The target is a PAS domain-containing protein from Hyphomicrobiales.

Target sequence: MKHDGTAELLAYWNRIREKRPAPERAEIEPGEIRKRLPDIFILEKPENGETRFRLAGTRLCTIHGGELRNTGFLSLWKEEDRAAIDQLLQTVFESKTAAVIDHEGKSHSGRRSSFETLLLPLAGSASEARLIGSMIALDPAYWLGADRIVESSVLSISLIDPKRAELHAEEKPLAAAAVASSRAVSRPYEMPGFFSAPAPRHIRHLTVLDGGKV

Starting minibinder sequence: SEENKLKEDNFKALMAIYMDLFKKYGMSIERIREELESQIESTAKVPEYAEVVEIMKPQLEEFLKELEAQ

Co-folded model of the target and the binder:
């Protein structure tokens, strides 16, 4: 995994599932992942329908130039890639496996940006299959949010072993959570609104968008 | 075990995805090998998967030969 935000969601998901294949949707506590909520989404697959966004973070909606809720997940993808993505979704739902997609987004004007998407299964019945994920720009450009992404194309797909993720979480210090909790001081750019979550004092790798500006 | 069978089935699903990417984009066999070897290496870091890792290795080699024959 290339982005700290992806690793943070995976570590959180792995912690709350404990030894189960996946956690329940109800066990997700937004306060525990508040700074990542703009990058987070929930997908659901109705028994006889396509996988669609149940919820989508505000940064994701801004990047795609509109509300994603109730839109089909496959509609984001280049038509040639939709079969591969659909098969990946089926694997995530049925096998309760985690996955990462490295992909490229193409804007309306033809600009390109690289993304990392995490897909994490949630416990439930096949008639109410759900997952939680994140989609994060790896090299965020100033035009993201102004020049909407209209098409995504797959660069690579990896399956993540939950036991490997558990070992990874145990090896890494809980520095992100510990650092945030140990320095509870007001920051000047904290504002009311969806993007004005309390920012951590120490962000190891990504400070460019920490200011919460769109 | 059932967990090992699931890991094997998931690896087969991943290989099927890469066959599709190969056919559509002409992704290099070398890159596909690197990504799938990385998947095996990650699985091998969990000691209880040692048996299924030994199954996945020859499956990868057979898959790569199938790609070459395309």
């Amino acid at each position: 995994m290339k982005h700290d935000g992806t690793a943070e969601l995976l570590a959180y998901w792995n912690r709350i599932r404990e030894k189960r294949p996946a956690p329940e949707r109800a066990e997700i506590e937004p306060g525990e992942i508040r700074k990542r909520l703009p990058d987070i989404f929930i997908l659901e697959k109705p028994e006889n329908g396509e996988t669609r966004f149940r919820l989508a973070g505000t940064r994701l909606c801004t990047i795609h130039g509109g509300e994603l809720r109730n839109t089909g997940f496959l509609s984001l993808w280049k038509e040639e890639d939709r079969a591969a993505i659909d098969q990946l979704l089926q694997t995530v739902f049925e096998s309760k496996t985690a996955a990462v997609i490295d992909h490229e987004g193409k804007s309306h004007s033809g600009r390109r940006s690289s993304f990392e998407t995490l897909l994490l299964p949630l416990a439930g019945s096949a008639s109410e299959a759900r997952l939680i994920g994140s989609m994060i720009a790896l090299d965020p450009a100033y035009w993201l949010g102004a020049d909407r992404i209209v098409e995504s194309s797959v660069l690579s797909i990896s399956l993540i072993d939950p036991k490997r993720a558990e070992l990874h979480a145990e090896e890494k210090p809980l520095a992100a959570a510990a650092v945030a909790s140990s320095r509870a001081v007001s920051r000047p750019y904290e504002m009311p609104g969806f993007f004005s979550a309390p920012a951590p004092r120490h962000i190891r790798h990504l400070t460019v968008l920490d200011g919460g500006k769109v | 075990s059932e967990e090992n069978k699931l890991k094997e089935d998931n690896f087969k699903a991943l290989m099927a995805i890469y066959m599709d990417l190969f056919k559509k984009y002409g992704m290099s066999i070398e890159r596909i090998r690197e990504e799938l070897e990385s998947q095996i290496e990650s699985t091998a870091k969990v000691p209880e998967y040692a048996e299924v890792v030994e199954i996945m290795k020859p499956q990868l080699e057979e898959f790569l030969k199938e790609l070459e024959a395309q």

All structures and changes in binding described here are computational predictions, unconfirmed by measurement.

## Variant 1

Problem: Y to N at binder position 18: keep or toss, going by predicted binding?

Solution: Toss; predicted binding worsens greatly. In the starting design, Y18 reaches from the binder's first helix to hydrogen bond with the backbone of target I157, in a strand. Asparagine is probably too short to span that gap, although the variant cannot be placed on the target with confidence. The starting design remains the incumbent, the best design so far and the basis for the next mutation.

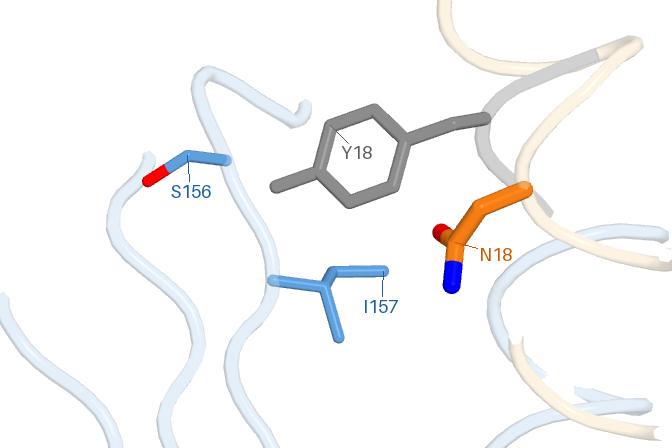
Y to N at position 18, overlaid on the earlier design's pose near target S156 and I157, with the old side chain grey, the new one orange and target residues blue. Here and below, any dashes link polar atoms that lie close in one sampled model; some don't hold up in repeat predictions, and the text doesn't count them.

## Variant 2

Problem: How does L to M at position 21 look for binding?

Solution: Poor; modelled binding deteriorates. Binder L21, in the first helix, only grazes target V154, and the methionine variant has no reliable placement. So light a contact does little to explain the loss.

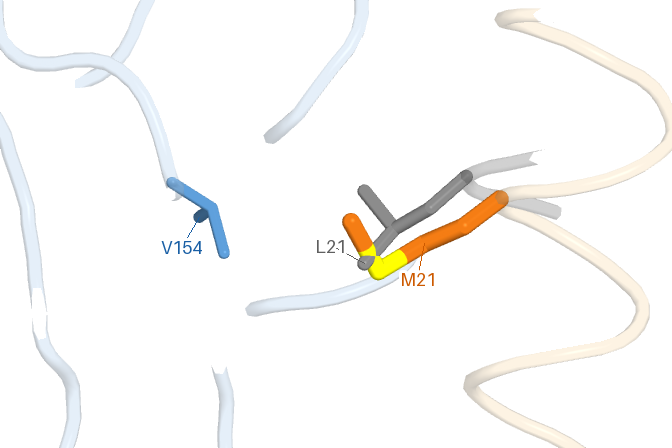
L to M at position 21, beside target V154.

## Variant 3

Problem: Is the variant with V to I at position 46 predicted to bind worse than the incumbent?

Solution: Yes, it is predicted to be worse. Binder V46 sits in the loop between the second and third helices and rests against target K163 and R164. Isoleucine's extra carbon may fit poorly against these long side chains, but the variant's pose is too uncertain to tell.

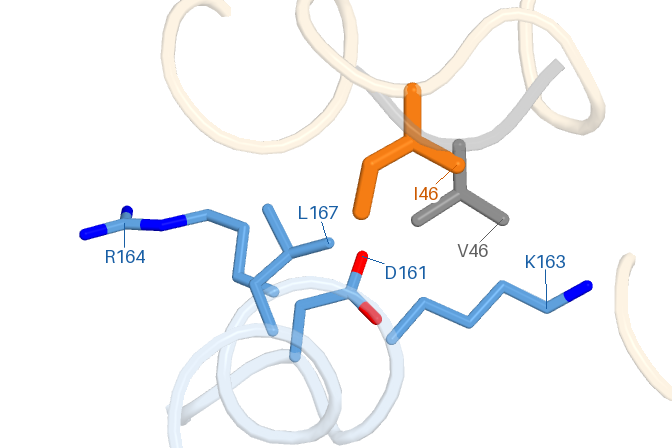
V to I at position 46, with target D161, K163, R164 and L167.

## Variant 4

Problem: Say whether D to L at position 20 hurts or helps predicted binding.

Solution: It helps, by a large predicted margin. Binder D20, in the first helix, hardly meets target A84, whereas leucine nestles against A83, A84 and Q87 on a target helix. The two alanines offer a nonpolar surface, which probably suits leucine much better than a carboxylate that prefers water. This variant becomes the incumbent, carrying L20 forward.

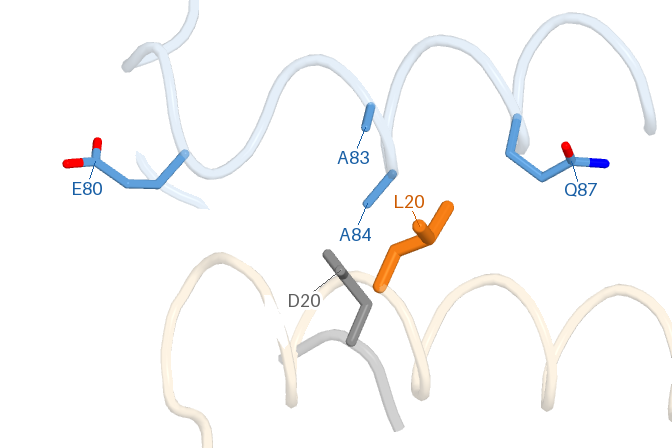
D to L at position 20, with target E80, A83, A84 and Q87.

## Variant 5

Problem: Does Q to I at position 39 favour binding or disfavour it?

Solution: It strongly disfavours predicted binding. Binder Q39, in the second helix, lies against target L159 and hydrogen bonds to its backbone. No trustworthy pose emerges with isoleucine. Its side chain cannot form hydrogen bonds, which suggests that nonpolar contact alone is insufficient here.

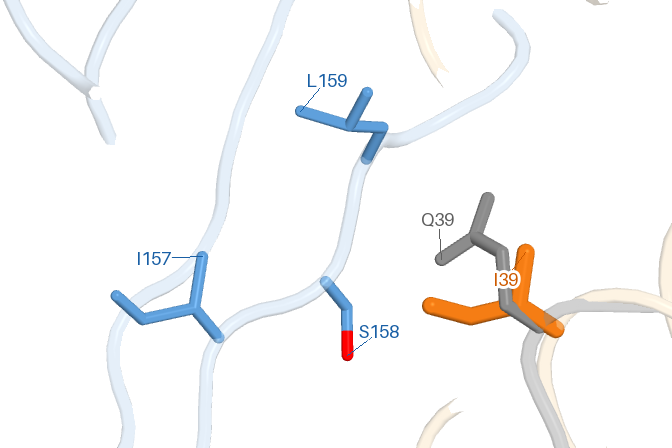
Q to I at position 39, superimposed on the earlier design's pose beside target I157, S158 and L159.

## Variant 6

Problem: Y to S at position 25: keep or toss, binding-wise?

Solution: Toss; computed binding falls sharply. In the incumbent, Y25 of the binder's first helix leans on target K78. Serine retains a hydroxyl but is much shorter and may fail to reach the target. The variant's placement is too doubtful to confirm this.

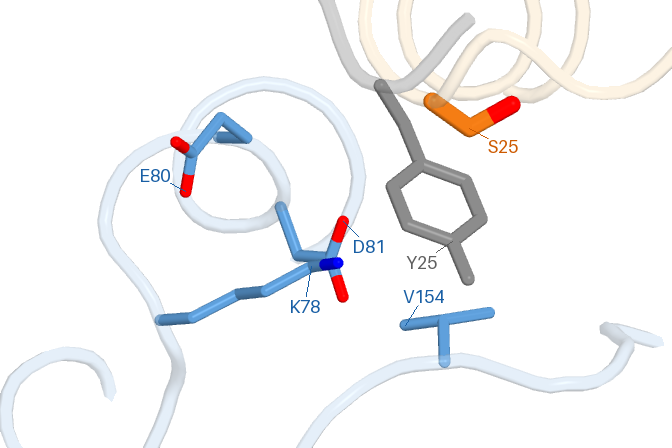
Y to S at position 25, overlaid on the earlier design's pose with target K78, E80, D81 and V154.

## Variant 7

Problem: How does L to M at position 14 look for binding?

Solution: Poor; predicted binding deteriorates greatly. Binder L14, in the first helix, sits against target I157 and L159, while methionine shifts to S158 and L159. Binder V46 gains contact with target L167, but the binder loses hydrogen bonds from N10 to target S95 and from Q39 to the target L159 backbone, and its I17 leaves target A84. Leucine's branched shape appears to seat the surrounding interface better.

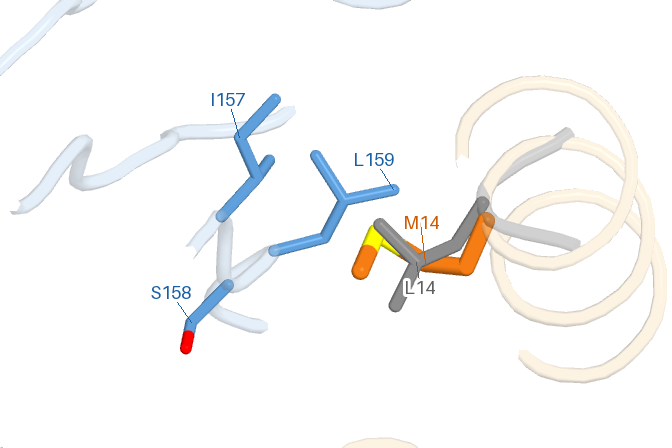
L to M at position 14, next to target I157, S158 and L159.

## Variant 8

Problem: Is the variant with Y to R at position 25 predicted to bind worse than the incumbent?

Solution: No, it is predicted to be far better. Where binder Y25 rests on target K78, arginine lies along target E80 and D81, forms a salt bridge with D81 and hydrogen bonds to the target V154 backbone. These partners plausibly outweigh the nearby positive charge of K78. Elsewhere, binder K7 gains a salt bridge with target D161 and binder K24 meets target A83, while binder R31 loses its hold on target L155. The new incumbent carries L20 and R25.

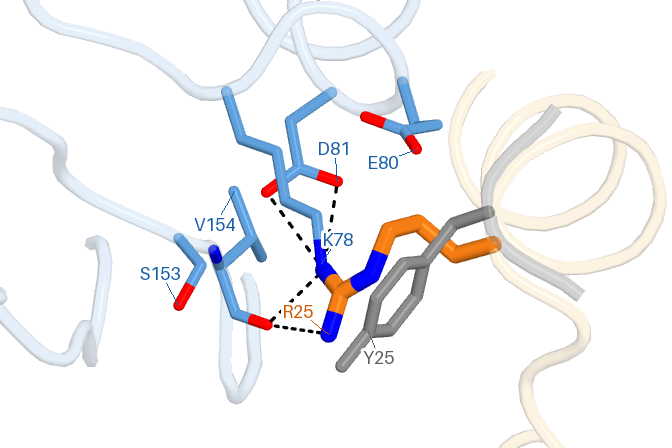
Y to R at position 25, among target K78, E80, D81, S153 and V154.

## Variant 9

Problem: Say whether I to V at position 17 hurts or helps predicted binding.

Solution: It hurts, and the predicted loss is large. From the binder's first helix, both residues touch target A84, Q87 and L88, but the valine variant adopts a different pose. With one carbon fewer, it may reach the same patch only by moving the binder at the expense of the overall fit.

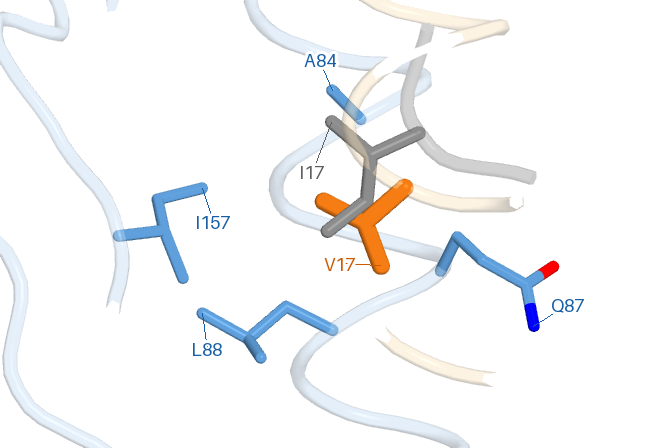
I to V at position 17, with the old binder overlaid on the new pose near target A84, Q87, L88 and I157.

## Variant 10

Problem: Does S to D at position 42 favour binding or disfavour it?

Solution: It heavily disfavours modelled binding. Binder S42, in the second helix, just brushes target R164. Aspartate could in principle pair with that arginine, but the binder sits differently and D42 finds no consistent partner. The local contacts do not explain the move.

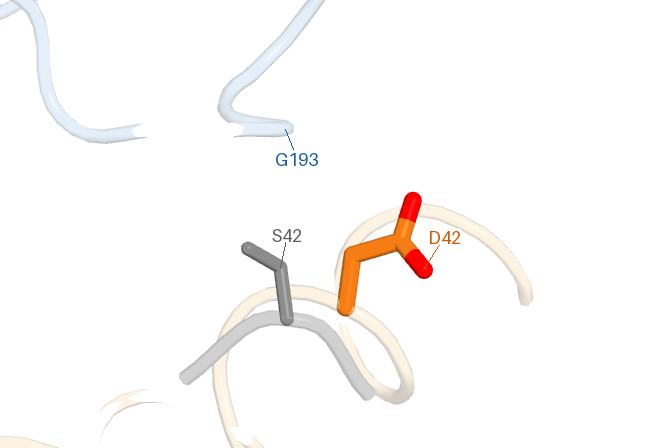
S to D at position 42, with the old binder superimposed on the new pose near target G193.

## Variant 11

Problem: Y to L at position 18: keep or toss, binding-wise?

Solution: Toss; binding is expected to be much weaker. In the incumbent, binder Y18 both presses on target I157 and hydrogen bonds to its backbone. With leucine, the pose changes and the residue has no lasting target contact. Since polar asparagine and nonpolar leucine both fare badly, the position seems to need tyrosine's combination of reach, ring and hydroxyl.

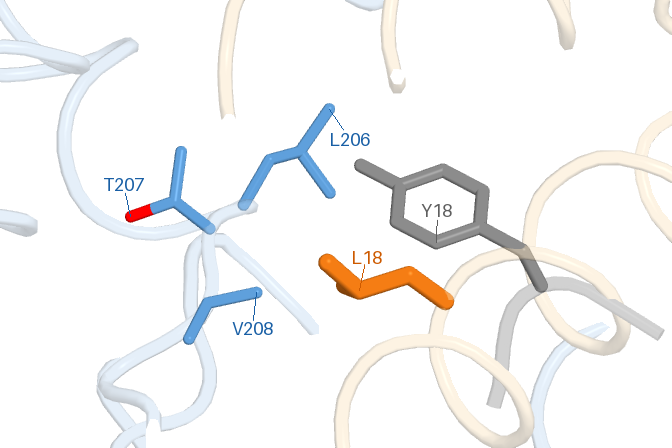
Y to L at position 18, with the old binder overlaid on the new pose beside target L206, T207 and V208.

## Variant 12

Problem: How does E to L at position 48 look for binding?

Solution: Poor; computed binding drops steeply. Binder E48, in the third helix, makes a salt bridge with target K163. Leucine cannot do so and, in an altered pose, only skims target R164. The charge pair may help orient this end of the binder.

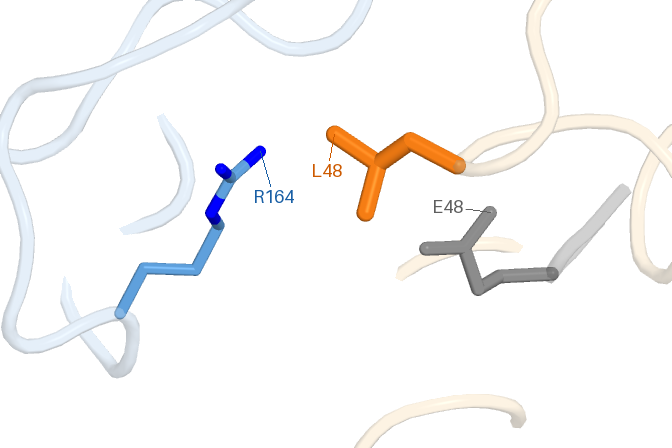
E to L at position 48, with the old binder laid over the new pose near target R164.

## Variant 13

Problem: Is the variant with K to V at position 7 predicted to bind worse than the incumbent?

Solution: No, it is predicted to be better. Binder K7, in the first helix, touches target D161 and forms a salt bridge with it; valine keeps only the packing. Nearby, binder E3 gains packing against target K163, binder L6 meets target P162, and binder N10 hydrogen bonds to target T97. The compact side chain may let this stretch of helix settle more snugly. V7 joins L20 and R25 in the incumbent.

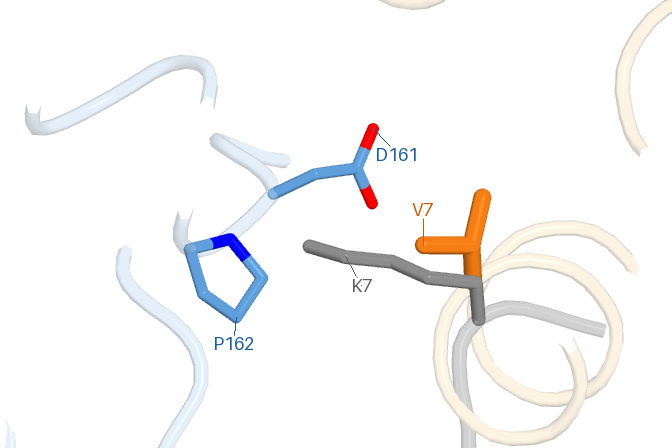
K to V at position 7, beside target D161 and P162.

## Variant 14

Problem: With V7 now in the binder, does S to D at position 42 favour binding or disfavour it?

Solution: Neither, the prediction suggests. In this incumbent, binder S42 hydrogen bonds to target R164 through both backbone and side chain, and aspartate keeps the backbone bond. Binder N10 also trades a hydrogen bond with target S95 for one with D161. The same mutation is very costly in variant 10, so its effect appears to depend on the rest of the binder. S42 stays.

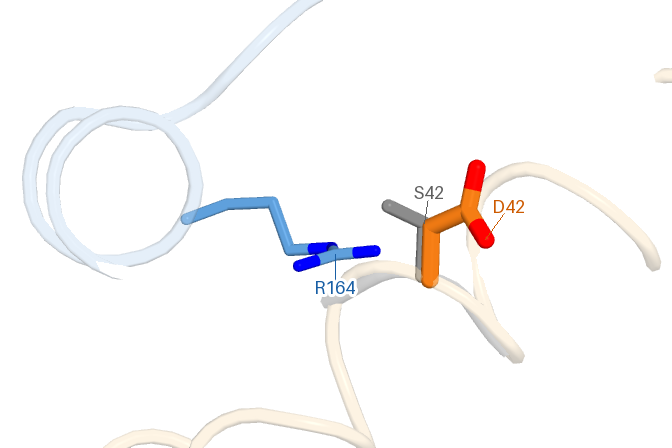
S to D at position 42, next to target R164.

## Variant 15

Problem: Does K to Q at position 45 favour binding or disfavour it?

Solution: Neither, it seems; predicted binding is about level. Binder K45, in the second helix, lies against target R164, bringing two positive charges together. Glutamine preserves the packing, removes the repulsion and adds a hydrogen bond to R164. Why this brings no clear gain is not evident from the contacts. The incumbent keeps K45.

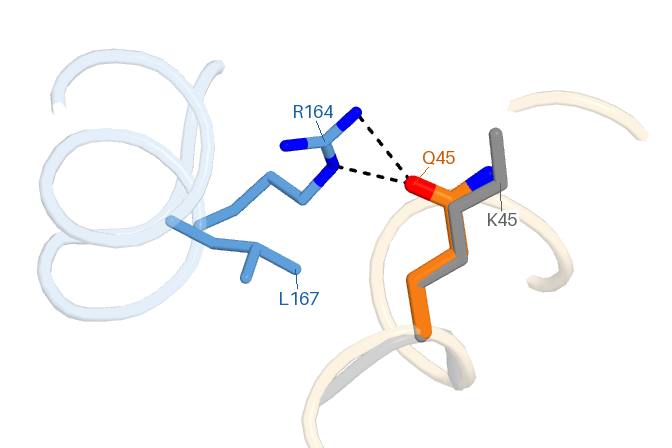
K to Q at position 45, with target R164 and L167.

## Variant 16

Problem: E to H at position 35: keep or toss, binding-wise?

Solution: Either. Modelled binding is essentially unaffected. Both residues rest on target S156 from the binder's second helix. Histidine gains a hydrogen bond to the target L155 backbone while binder R31 loses its own, so the two changes may cancel. New hydrogen bonds from binder E3 to the target K163 backbone and from binder N10 to target D161 do not tip the balance. E35 is retained.

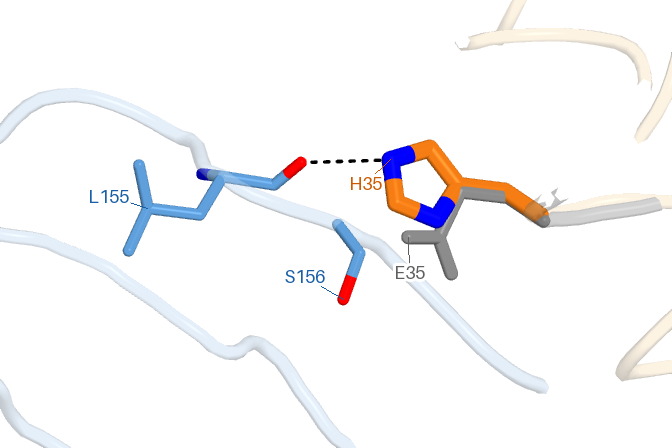
E to H at position 35, beside target L155 and S156.

## Variant 17

Problem: How does I to M at position 17 look for binding?

Solution: Unremarkable, with predicted binding about unchanged. Methionine keeps isoleucine's contacts with target Q87 and L88, gives up A84, and reaches T91 and I157. Binder N10 switches a hydrogen bond from target S95 to D161, binder T43 loses its bond to D161, and binder K24 meets target E80. Together with the valine result, this suggests that sufficient nonpolar bulk matters more here than exact shape. The incumbent keeps I17.

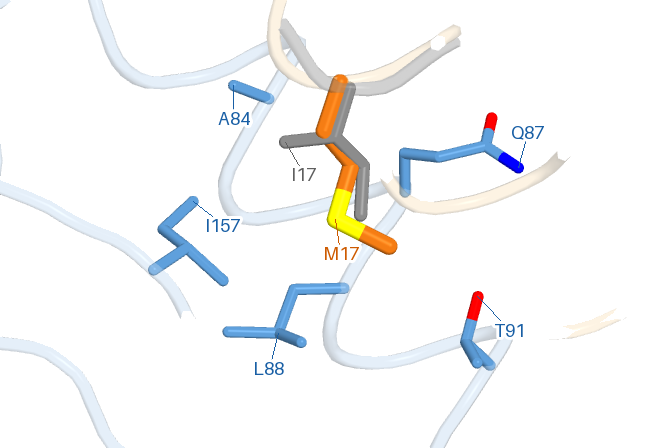
I to M at position 17, among target A84, Q87, L88, T91 and I157.

## Variant 18

Problem: Is the variant with R to N at position 25 predicted to bind worse than the incumbent?

Solution: No, it is predicted to be roughly equivalent. Asparagine gives up arginine's salt bridge with target D81 and its bond to the target V154 backbone, but still touches target E80 and hydrogen bonds to D81. Binder L20 picks up target Q87. At target R164, binder S42 swaps a hydrogen bond for packing and binder K45 loses its packing. A polar link to D81 with contact on E80 may therefore be enough, even without a positive charge. R25 stays.

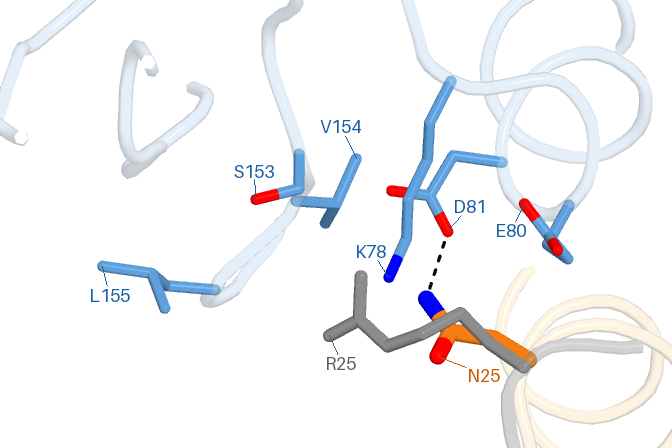
R to N at position 25, with target K78, E80, D81, S153, V154 and L155.

## What the predictions favour

The best design overall is variant 13, predicted to bind far better than the start and with a confidently modelled interface. It combines K to V at position 7, D to L at position 20 and Y to R at position 25.

Final sequence: SEENKLVEDNFKALMAIYMLLFKKRGMSIERIREELESQIESTAKVPEYAEVVEIMKPQLEEFLKELEAQ

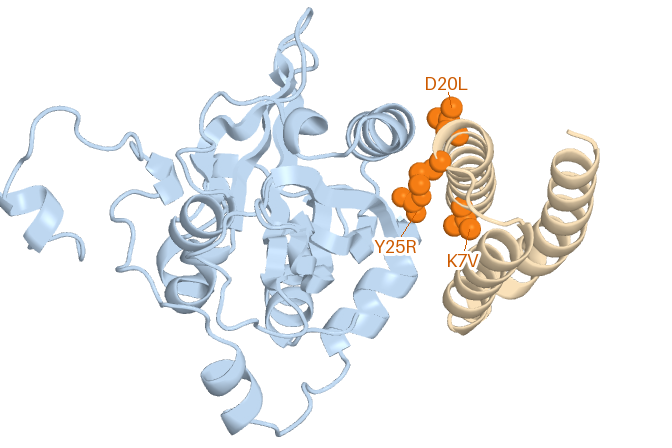
The whole final complex, with the target pale blue, the binder pale orange and the side chains that differ from the start as orange spheres.

Against the target's helical patch of A83, A84, Q87 and L88, the predictions favour substantial nonpolar side chains on the binder's first helix: leucine at 20 and isoleucine or methionine at 17. Beside it, acidic target E80 and D81 suit a hydrogen bond donor at binder position 25, either arginine or asparagine.

Along the target strand from V154 to L159, they favour leucine over methionine at binder positions 14 and 21, together with side chains that can bond to the strand's backbone, namely binder Y18 and Q39. Around target D161 to R164, they favour compact valines at binder positions 7 and 46 and glutamate at 48. Binder positions 35 and 45 tolerate the polar replacements tried, while aspartate at 42 is tolerated only in the design carrying V7.

The changes to avoid in the binder, on these predictions, are replacing Y18 with a shorter residue, making position 39 or 48 nonpolar, shrinking 17 to valine or 25 to serine, enlarging 46 to isoleucine, and leaving aspartate at 20 opposite the target's alanines.